# Shaping a nanobody to the helices and strand of a phosphatase

An exposed β-strand flanked by helices poses a mixed chemical problem. Its backbone offers hydrogen bonds, nearby nonpolar side chains offer surface to bury, and charged groups need partners to replace any water they lose. Here a nanobody faces such a site on phosphatidylglycerophosphatase and protein-tyrosine phosphatase 1 from Rhabditida nematodes. All structures and outcomes come from computation, not from experiment.

Target, possibly a single domain: MFSLIAFYPSLGYNILRNYLQSSKWPWYSRVDDIVIQGALPFRSMLDELINTENVGGVVCCTEEFETKAVWSALTRDDWAQHQVAFHEIPMKDFVGSSSRPEIEKAIDFIRIVGKQGKSVYVHCKAGRTRSTTLVVCYLMEKNNWMPNVAFEYLRTKRPHTLLRSTHWRTVNEYRRFLDHERSSKQP

Starting nanobody: QVQLQESGGGLVQSGGSLRLSCAASRNLSDFISMGWYRQAPGNQRELVASITSDGTTNYVDSVKGRFTISRDIAENTVYLQMNSLNPEDTAVYYCKGLYSSRRTILAYWGKGTQVTVSS

Co-folded model of the target and the binder:
Amino acid sequence: MFSLIAFYPSLGYNILRNYLQSSKWPWYSRVDDIVIQGALPFRSMLDELINTENVGGVVCCTEEFETKAVWSALTRDDWAQHQVAFHEIPMKDFVGSSSRPEIEKAIDFIRIVGKQGKSVYVHCKAGRTRSTTLVVCYLMEKNNWMPNVAFEYLRTKRPHTLLRSTHWRTVNEYRRFLDHERSSKQP
Amino acid sequence: QVQLQESGGGLVQSGGSLRLSCAASRNLSDFISMGWYRQAPGNQRELVASITSDGTTNYVDSVKGRFTISRDIAENTVYLQMNSLNPEDTAVYYCKGLYSSRRTILAYWGKGTQVTVSS
């Protein structure tokens, strides 16, 4: 007798259990006093993010088609309707030499919102790779950390954090940029 | 340099009305959202009313039916009409604007105007 009949229901149960256990893979994690990193935010999360997490700004690394594919996802206009600042960074610019100016602009946005006493929610679709590049660069600049130190710090806050080789290249280029700026400002 | 300037605050008796104005130094069409906040002593600044560029308004429950947010794009001014005022409305009222520039929307604040409602 073959137990194939039990295989498919048990597979469906395991998939459902992984979904129900998404708390072990939190949708978002607080990184520091300003930055929260997470996945694509939904309208159901709005009150929590604004009132509990003190979010006053959002950095969106999601491509437009990803946001429009999920009707319950918070849009630029939804955030503005709730008086939340918004900055969009194109994901295609995270690869190649043109990424530094866009990363620098996003970090400036984070700093401005932080000075207003509010937190910044930084996200992409899954909250893993695309937004990680930006948060690592932010941590390097804020704390004057080496790339590996900033990444390992982020992993203590968000253990599922991932950087691929192309994103490590971007992070390392940003560290070199920061090092050049420091040496050029030294008297 | 986006600047917001409030006016129209003052002392008013309970049950009275007051209209606040917020003049913007930039075209109101570049503000994706405008809003009024208030802060009573010892409290955090709270949203009172907001209006988005498409005309959608939002109000906190405690002022619904009494306060009306509106705008005059030609005058670059946002208004808060406050009717049926009570002493709990006493606060400093701040104008806030979300100014849109390319891929960035940032908040700018006015300096505030005092509203005092006497019993």

Numbering runs sequentially along each chain, with no antibody scheme. Residues belong to the nanobody unless marked as the target's. Each candidate is built on, and compared with, the best design so far.

## 1. Ser100Asp + Leu106Ile

This CDR3 pair is predicted to be helpful. Ser100 hydrogen-bonds to target Arg76, whereas the negative Asp100 forms a salt bridge with it. Ile106 covers target Phe109 and Ile112 just as leucine does, and Ile32 gains contact with target Asp77. Charge pairing is a plausible cause, although neither substitution is tested alone. Both are carried forward.

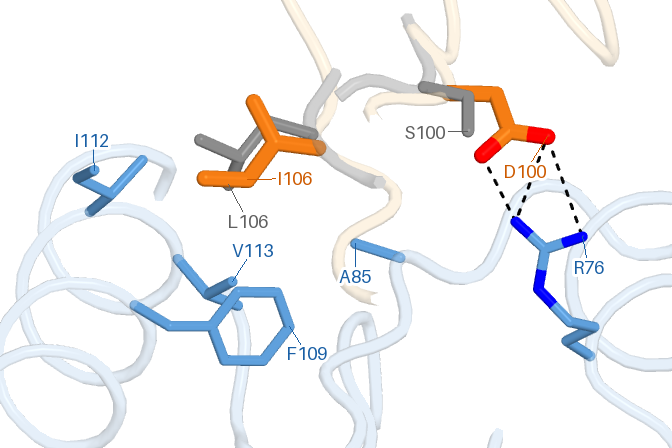
Ser100Asp + Leu106Ile near target Arg76, Phe109 and Ile112, with old side chains gray, new ones orange and target residues blue. Each close-up shows one of several predicted models, with close polar atoms joined by dashes; the description keeps to bonds found in a majority of the models.

## 2. Thr104Ser

Thr104Ser, in CDR3, is predicted to be harmful. Serine keeps the hydrogen bond to target His87 but loses threonine's contact with target Phe109, and Ile106 slips off target Ile112. The missing methyl group probably supplies useful nonpolar packing.

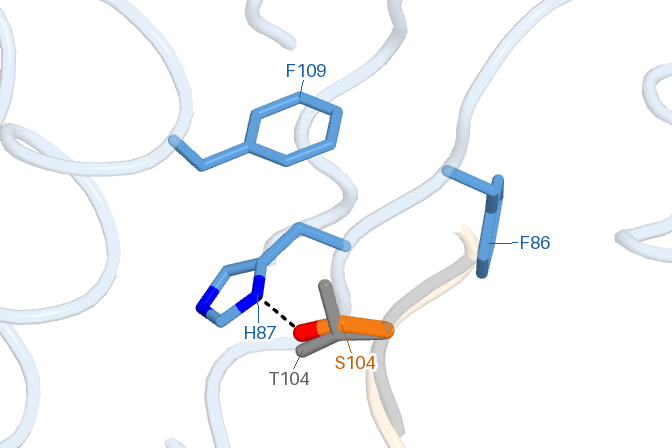
Thr104Ser beside target Phe86, His87 and Phe109.

## 3. Ser50Glu + Ile105Leu

The prediction for this pair is very harmful. Ser50 in CDR2 only grazes target Gln83, while Ile105 in CDR3 rests against target Arg76 and Phe86 and pairs its backbone with the latter. The candidate cannot be placed reliably, so there are no new contacts to show which substitution matters.

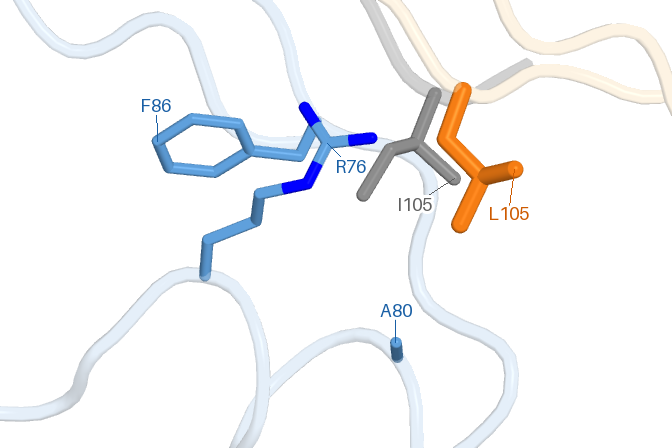
Ile105Leu near target Arg76, Ala80 and Phe86.

## 4. Thr104His

Histidine at 104 is predicted to be very harmful. No trustworthy binding geometry emerges. The imidazole ring may be too large for the space that threonine occupies by target His87 and Phe109.

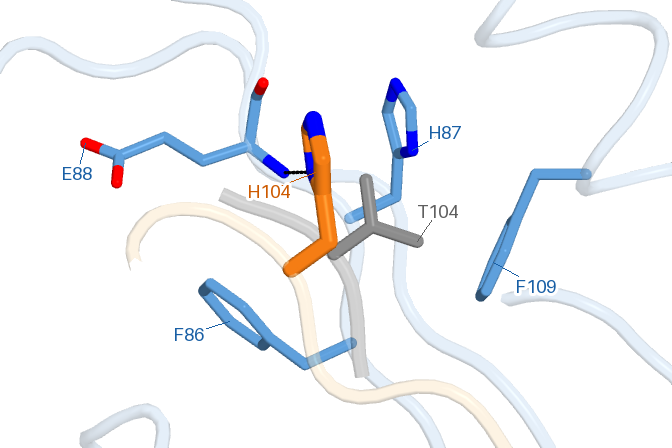
Thr104His among target Phe86, His87, Glu88 and Phe109.

## 5. Leu98Ile + Ala107Thr

Together, these CDR3 substitutions are predicted to be harmful. Leu98 lies against target Ala80 and Gln83, but isoleucine finds no lasting partner. Thr107 keeps alanine's backbone hydrogen bond to target Gln116.

The nanobody shifts, bringing Ile106 onto target Ala85 and Tyr108 onto target Ile112. Meanwhile Ile32 leaves target Asp77 and Ala80, and Ser33 loses its bond to target Gln83. Either new branched side chain could cause the movement.

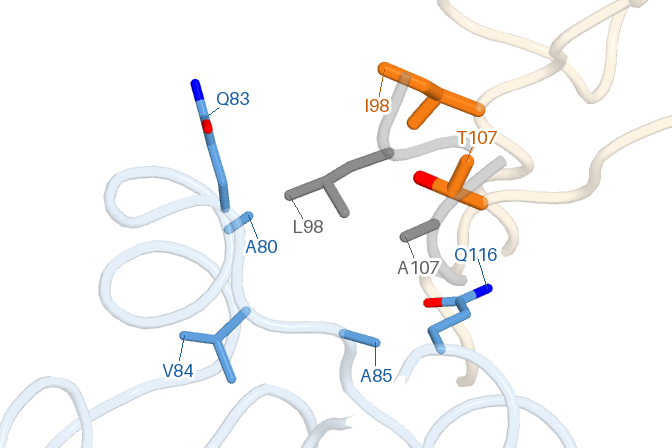
Leu98Ile + Ala107Thr with target Ala80, Gln83, Val84, Ala85 and Gln116.

## 6. Ile32Val

Shortening this CDR1 side chain is predicted to be harmless, with no real gain. Isoleucine touches target Asp77 and Ala80, while valine reaches only Ala80, suggesting that the Asp77 contact adds little. Ile32 stays.

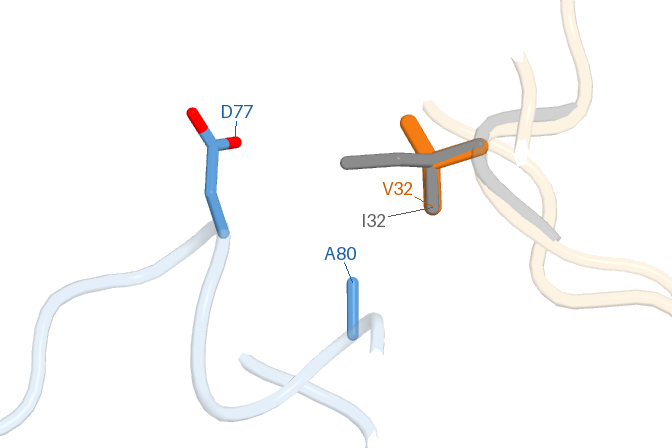
Ile32Val next to target Asp77 and Ala80.

## 7. Ser101Gly

Ser101Gly is predicted to be helpful and is carried forward. Neither residue holds a stable contact with the target, yet framework Tyr37 gains a hydrogen bond to target Gln83. Glycine allows backbone angles that are difficult for serine, so it may let CDR3 settle better. The local contacts alone do not explain the gain.

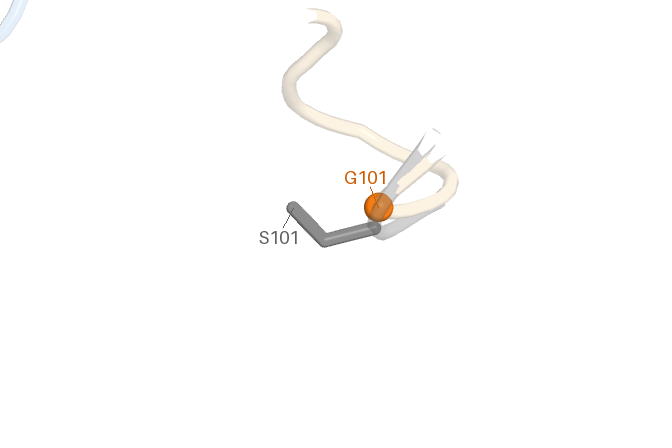
Ser101Gly, with no target residue close enough to be drawn.

## 8. Thr104Gln + Ile105Leu

Changing these neighbors is predicted to be very harmful. Thr104 and Ile105 hold the target strand at His87 and Phe86 respectively, and without them no dependable complex is modelled. Glutamine may be too long for its position, but its effect cannot be separated from leucine's.

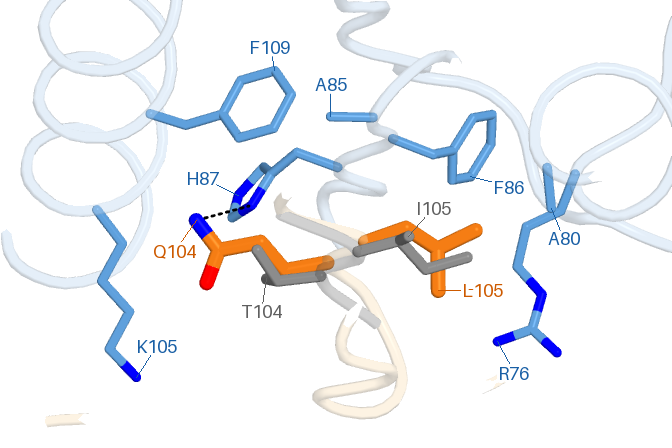
Thr104Gln + Ile105Leu near target Arg76, Phe86, His87 and Phe109.

## 9. Ile105Val

Valine at 105 is predicted to be harmless, leaving the design about level. It preserves the packing against target Arg76 and Phe86 and the backbone pairing with Phe86, although Ile32 loses touch with target Asp77. Like isoleucine, valine branches at the β-carbon, a shape that favors an extended backbone. Ile105 is retained.

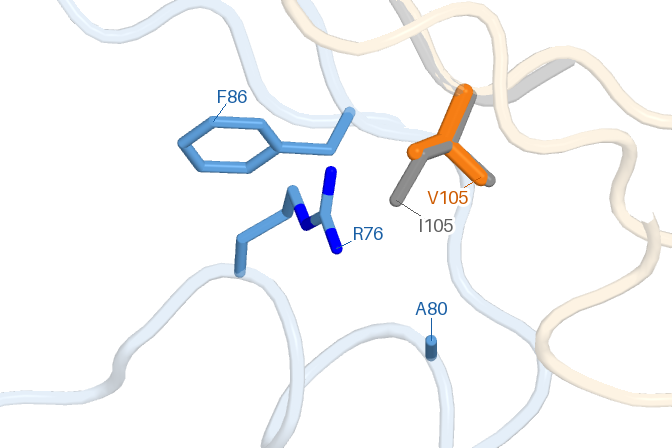
Ile105Val beside target Arg76, Ala80 and Phe86.

## 10. Ile105Leu

On its own, Ile105Leu is predicted to be very harmful. Leucine keeps isoleucine's contacts and adds target Ala85. Leu98 also reaches target Val84 and Ala85, and Ser33 bonds to the backbone of target Ala80.

These contacts do not account for the loss. Since valine is tolerated, β-branching may matter more here than size. Leucine could also be enough to explain candidates 3 and 8.

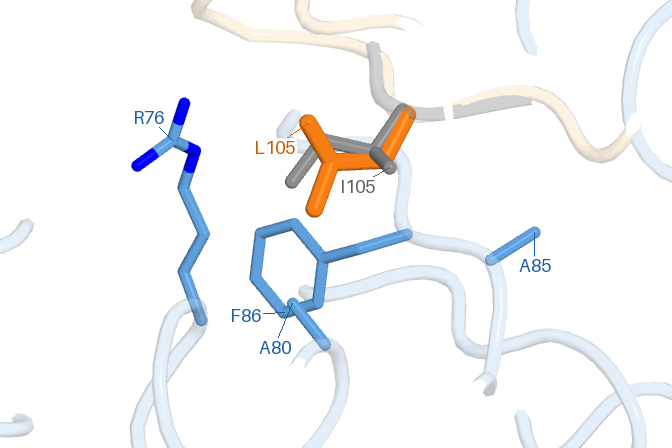
Ile105Leu with target Arg76, Ala80, Ala85 and Phe86.

## 11. Ile32Arg + Asp100Glu

This combination is predicted to be harmful. Arg32 trades isoleucine's packing against target Asp77 and Ala80 for a salt bridge with Asp77. Glu100 still pairs with target Arg76, but the longer side chain brings its negative charge close to target Asp77.

Gly101, Arg103 and Ile106 gain contacts, while Ser33 and Tyr37 lose their bonds to target Gln83 and Thr52 leaves target Gln81. Repulsion and these losses may outweigh the new salt bridge, though neither substitution is isolated.

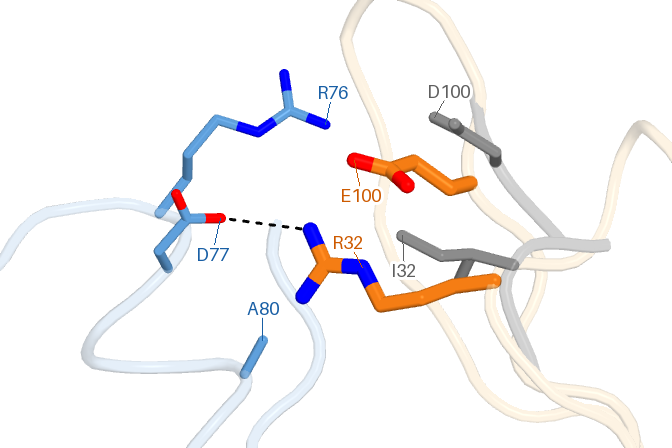
Ile32Arg + Asp100Glu near target Arg76, Asp77 and Ala80, with the old binder laid onto the new pose.

## 12. Met34His

In CDR1, Met34His is predicted to be helpful, and it joins the best design so far. Methionine merely brushes target Gln83, whereas His34 hydrogen-bonds to it through its own backbone. Ser33 also gains a bond to the backbone of target Ala80. Histidine therefore seems to act indirectly, by adjusting how the loop sits.

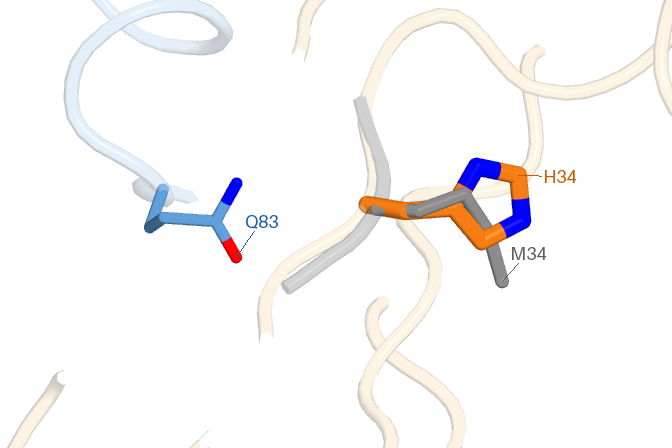
Met34His beside target Gln83.

## 13. Thr104Trp

Tryptophan at 104 is predicted to be very harmful. Threonine's fit against target His87 and Phe109 gives way to a complex too uncertain to interpret. As with histidine, a bulky ring probably exceeds the available room.

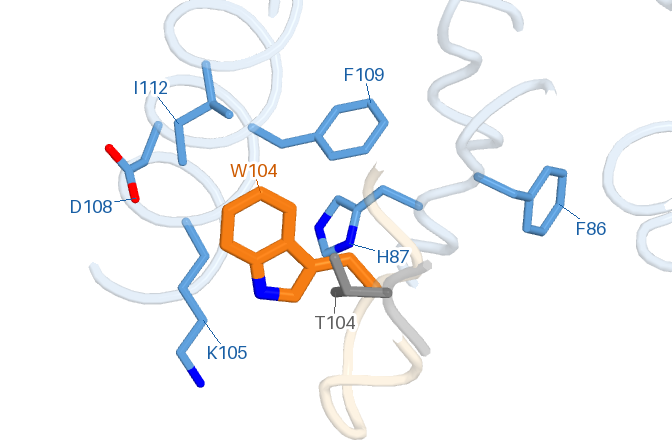
Thr104Trp among target Phe86, His87, Lys105, Asp108, Phe109 and Ile112.

## 14. His34Thr + Gly35Leu

A very harmful effect is predicted for this CDR1 pair. Leu35 presses against target Gln83, which glycine scarcely reaches, but Thr34 lacks histidine's backbone bond to that residue. Tyr37 loses its bond to target Gln83 too, Ser33 its bond to target Ala80, and Ile32 its contact with target Asp77, while Ile106 gains target Ala85. Leucine may crowd the polar network, or threonine may reshape the loop.

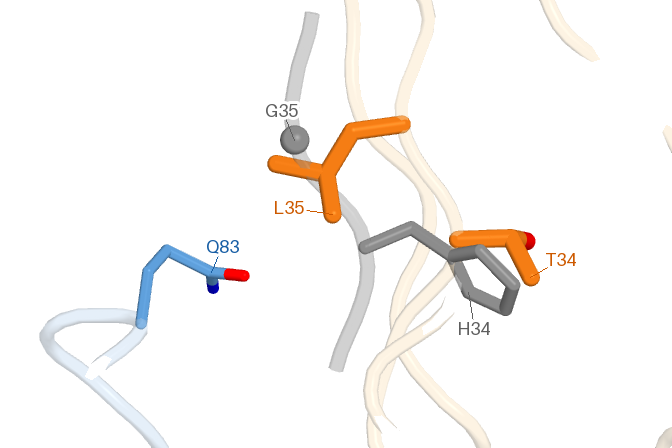
His34Thr + Gly35Leu around target Gln83.

## 15. Ala107Val

Ala107Val is predicted to be very harmful. Alanine bonds to target Gln116 through its backbone, which valine could do in principle, yet no credible arrangement is found. With threonine also appearing in a poorer candidate, this position may have little room for branching.

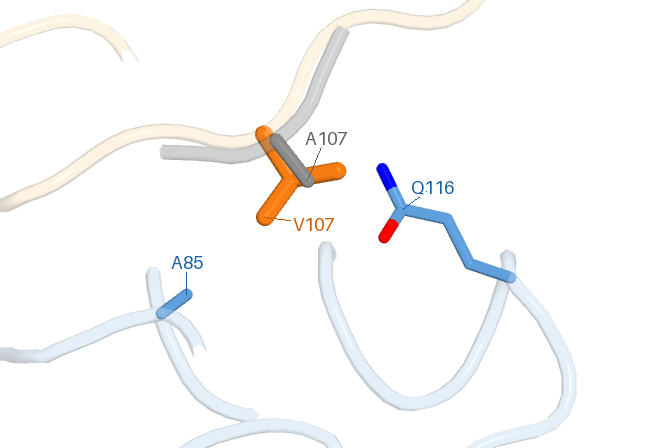
Ala107Val near target Ala85 and Gln116.

## The resulting design

The best design overall is candidate 12, carrying Met34His + Ser100Asp + Ser101Gly + Leu106Ile. It is predicted to be far better than the start, and its interface is modelled with confidence.

Final nanobody: QVQLQESGGGLVQSGGSLRLSCAASRNLSDFISHGWYRQAPGNQRELVASITSDGTTNYVDSVKGRFTISRDIAENTVYLQMNSLNPEDTAVYYCKGLYDGRRTIIAYWGKGTQVTVSS

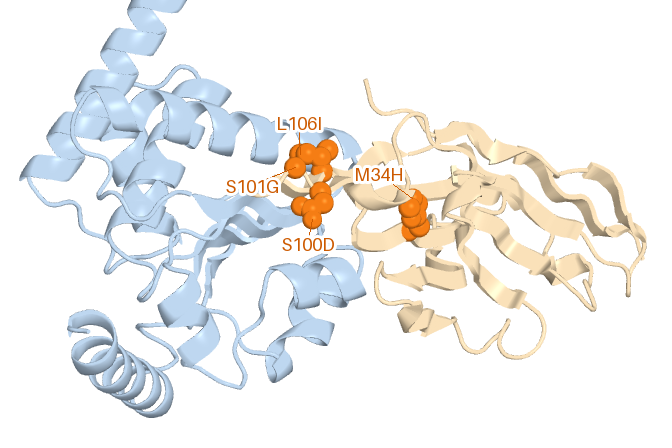
The final complex, with the target pale blue, the nanobody pale orange and side chains that differ from the start as orange spheres.

## What this target wants

The predictions favor a CDR3 whose backbone pairs with target Glu88 and Phe86 through Arg103 and Ile105. Position 104 is best served by threonine, which offers a hydroxyl to target His87 and a methyl to target Phe109. Position 105 suits β-branched isoleucine or valine, 106 a nonpolar side chain against target Phe109 and Ile112, and 107 a small alanine by target Gln116. Aspartate at 100, facing target Arg76, and glycine at 101 complete the favored loop.

Around target Ala80 and Gln83, the predictions favor nonpolar contact from Leu98 and from isoleucine or valine at 32, with hydrogen bonds from Ser33, His34, Tyr37 and Lys96. They argue against serine or rings at 104, leucine at 105 and valine at 107. More tentatively, they discourage bulk at 35 and negative charge close to target Asp77.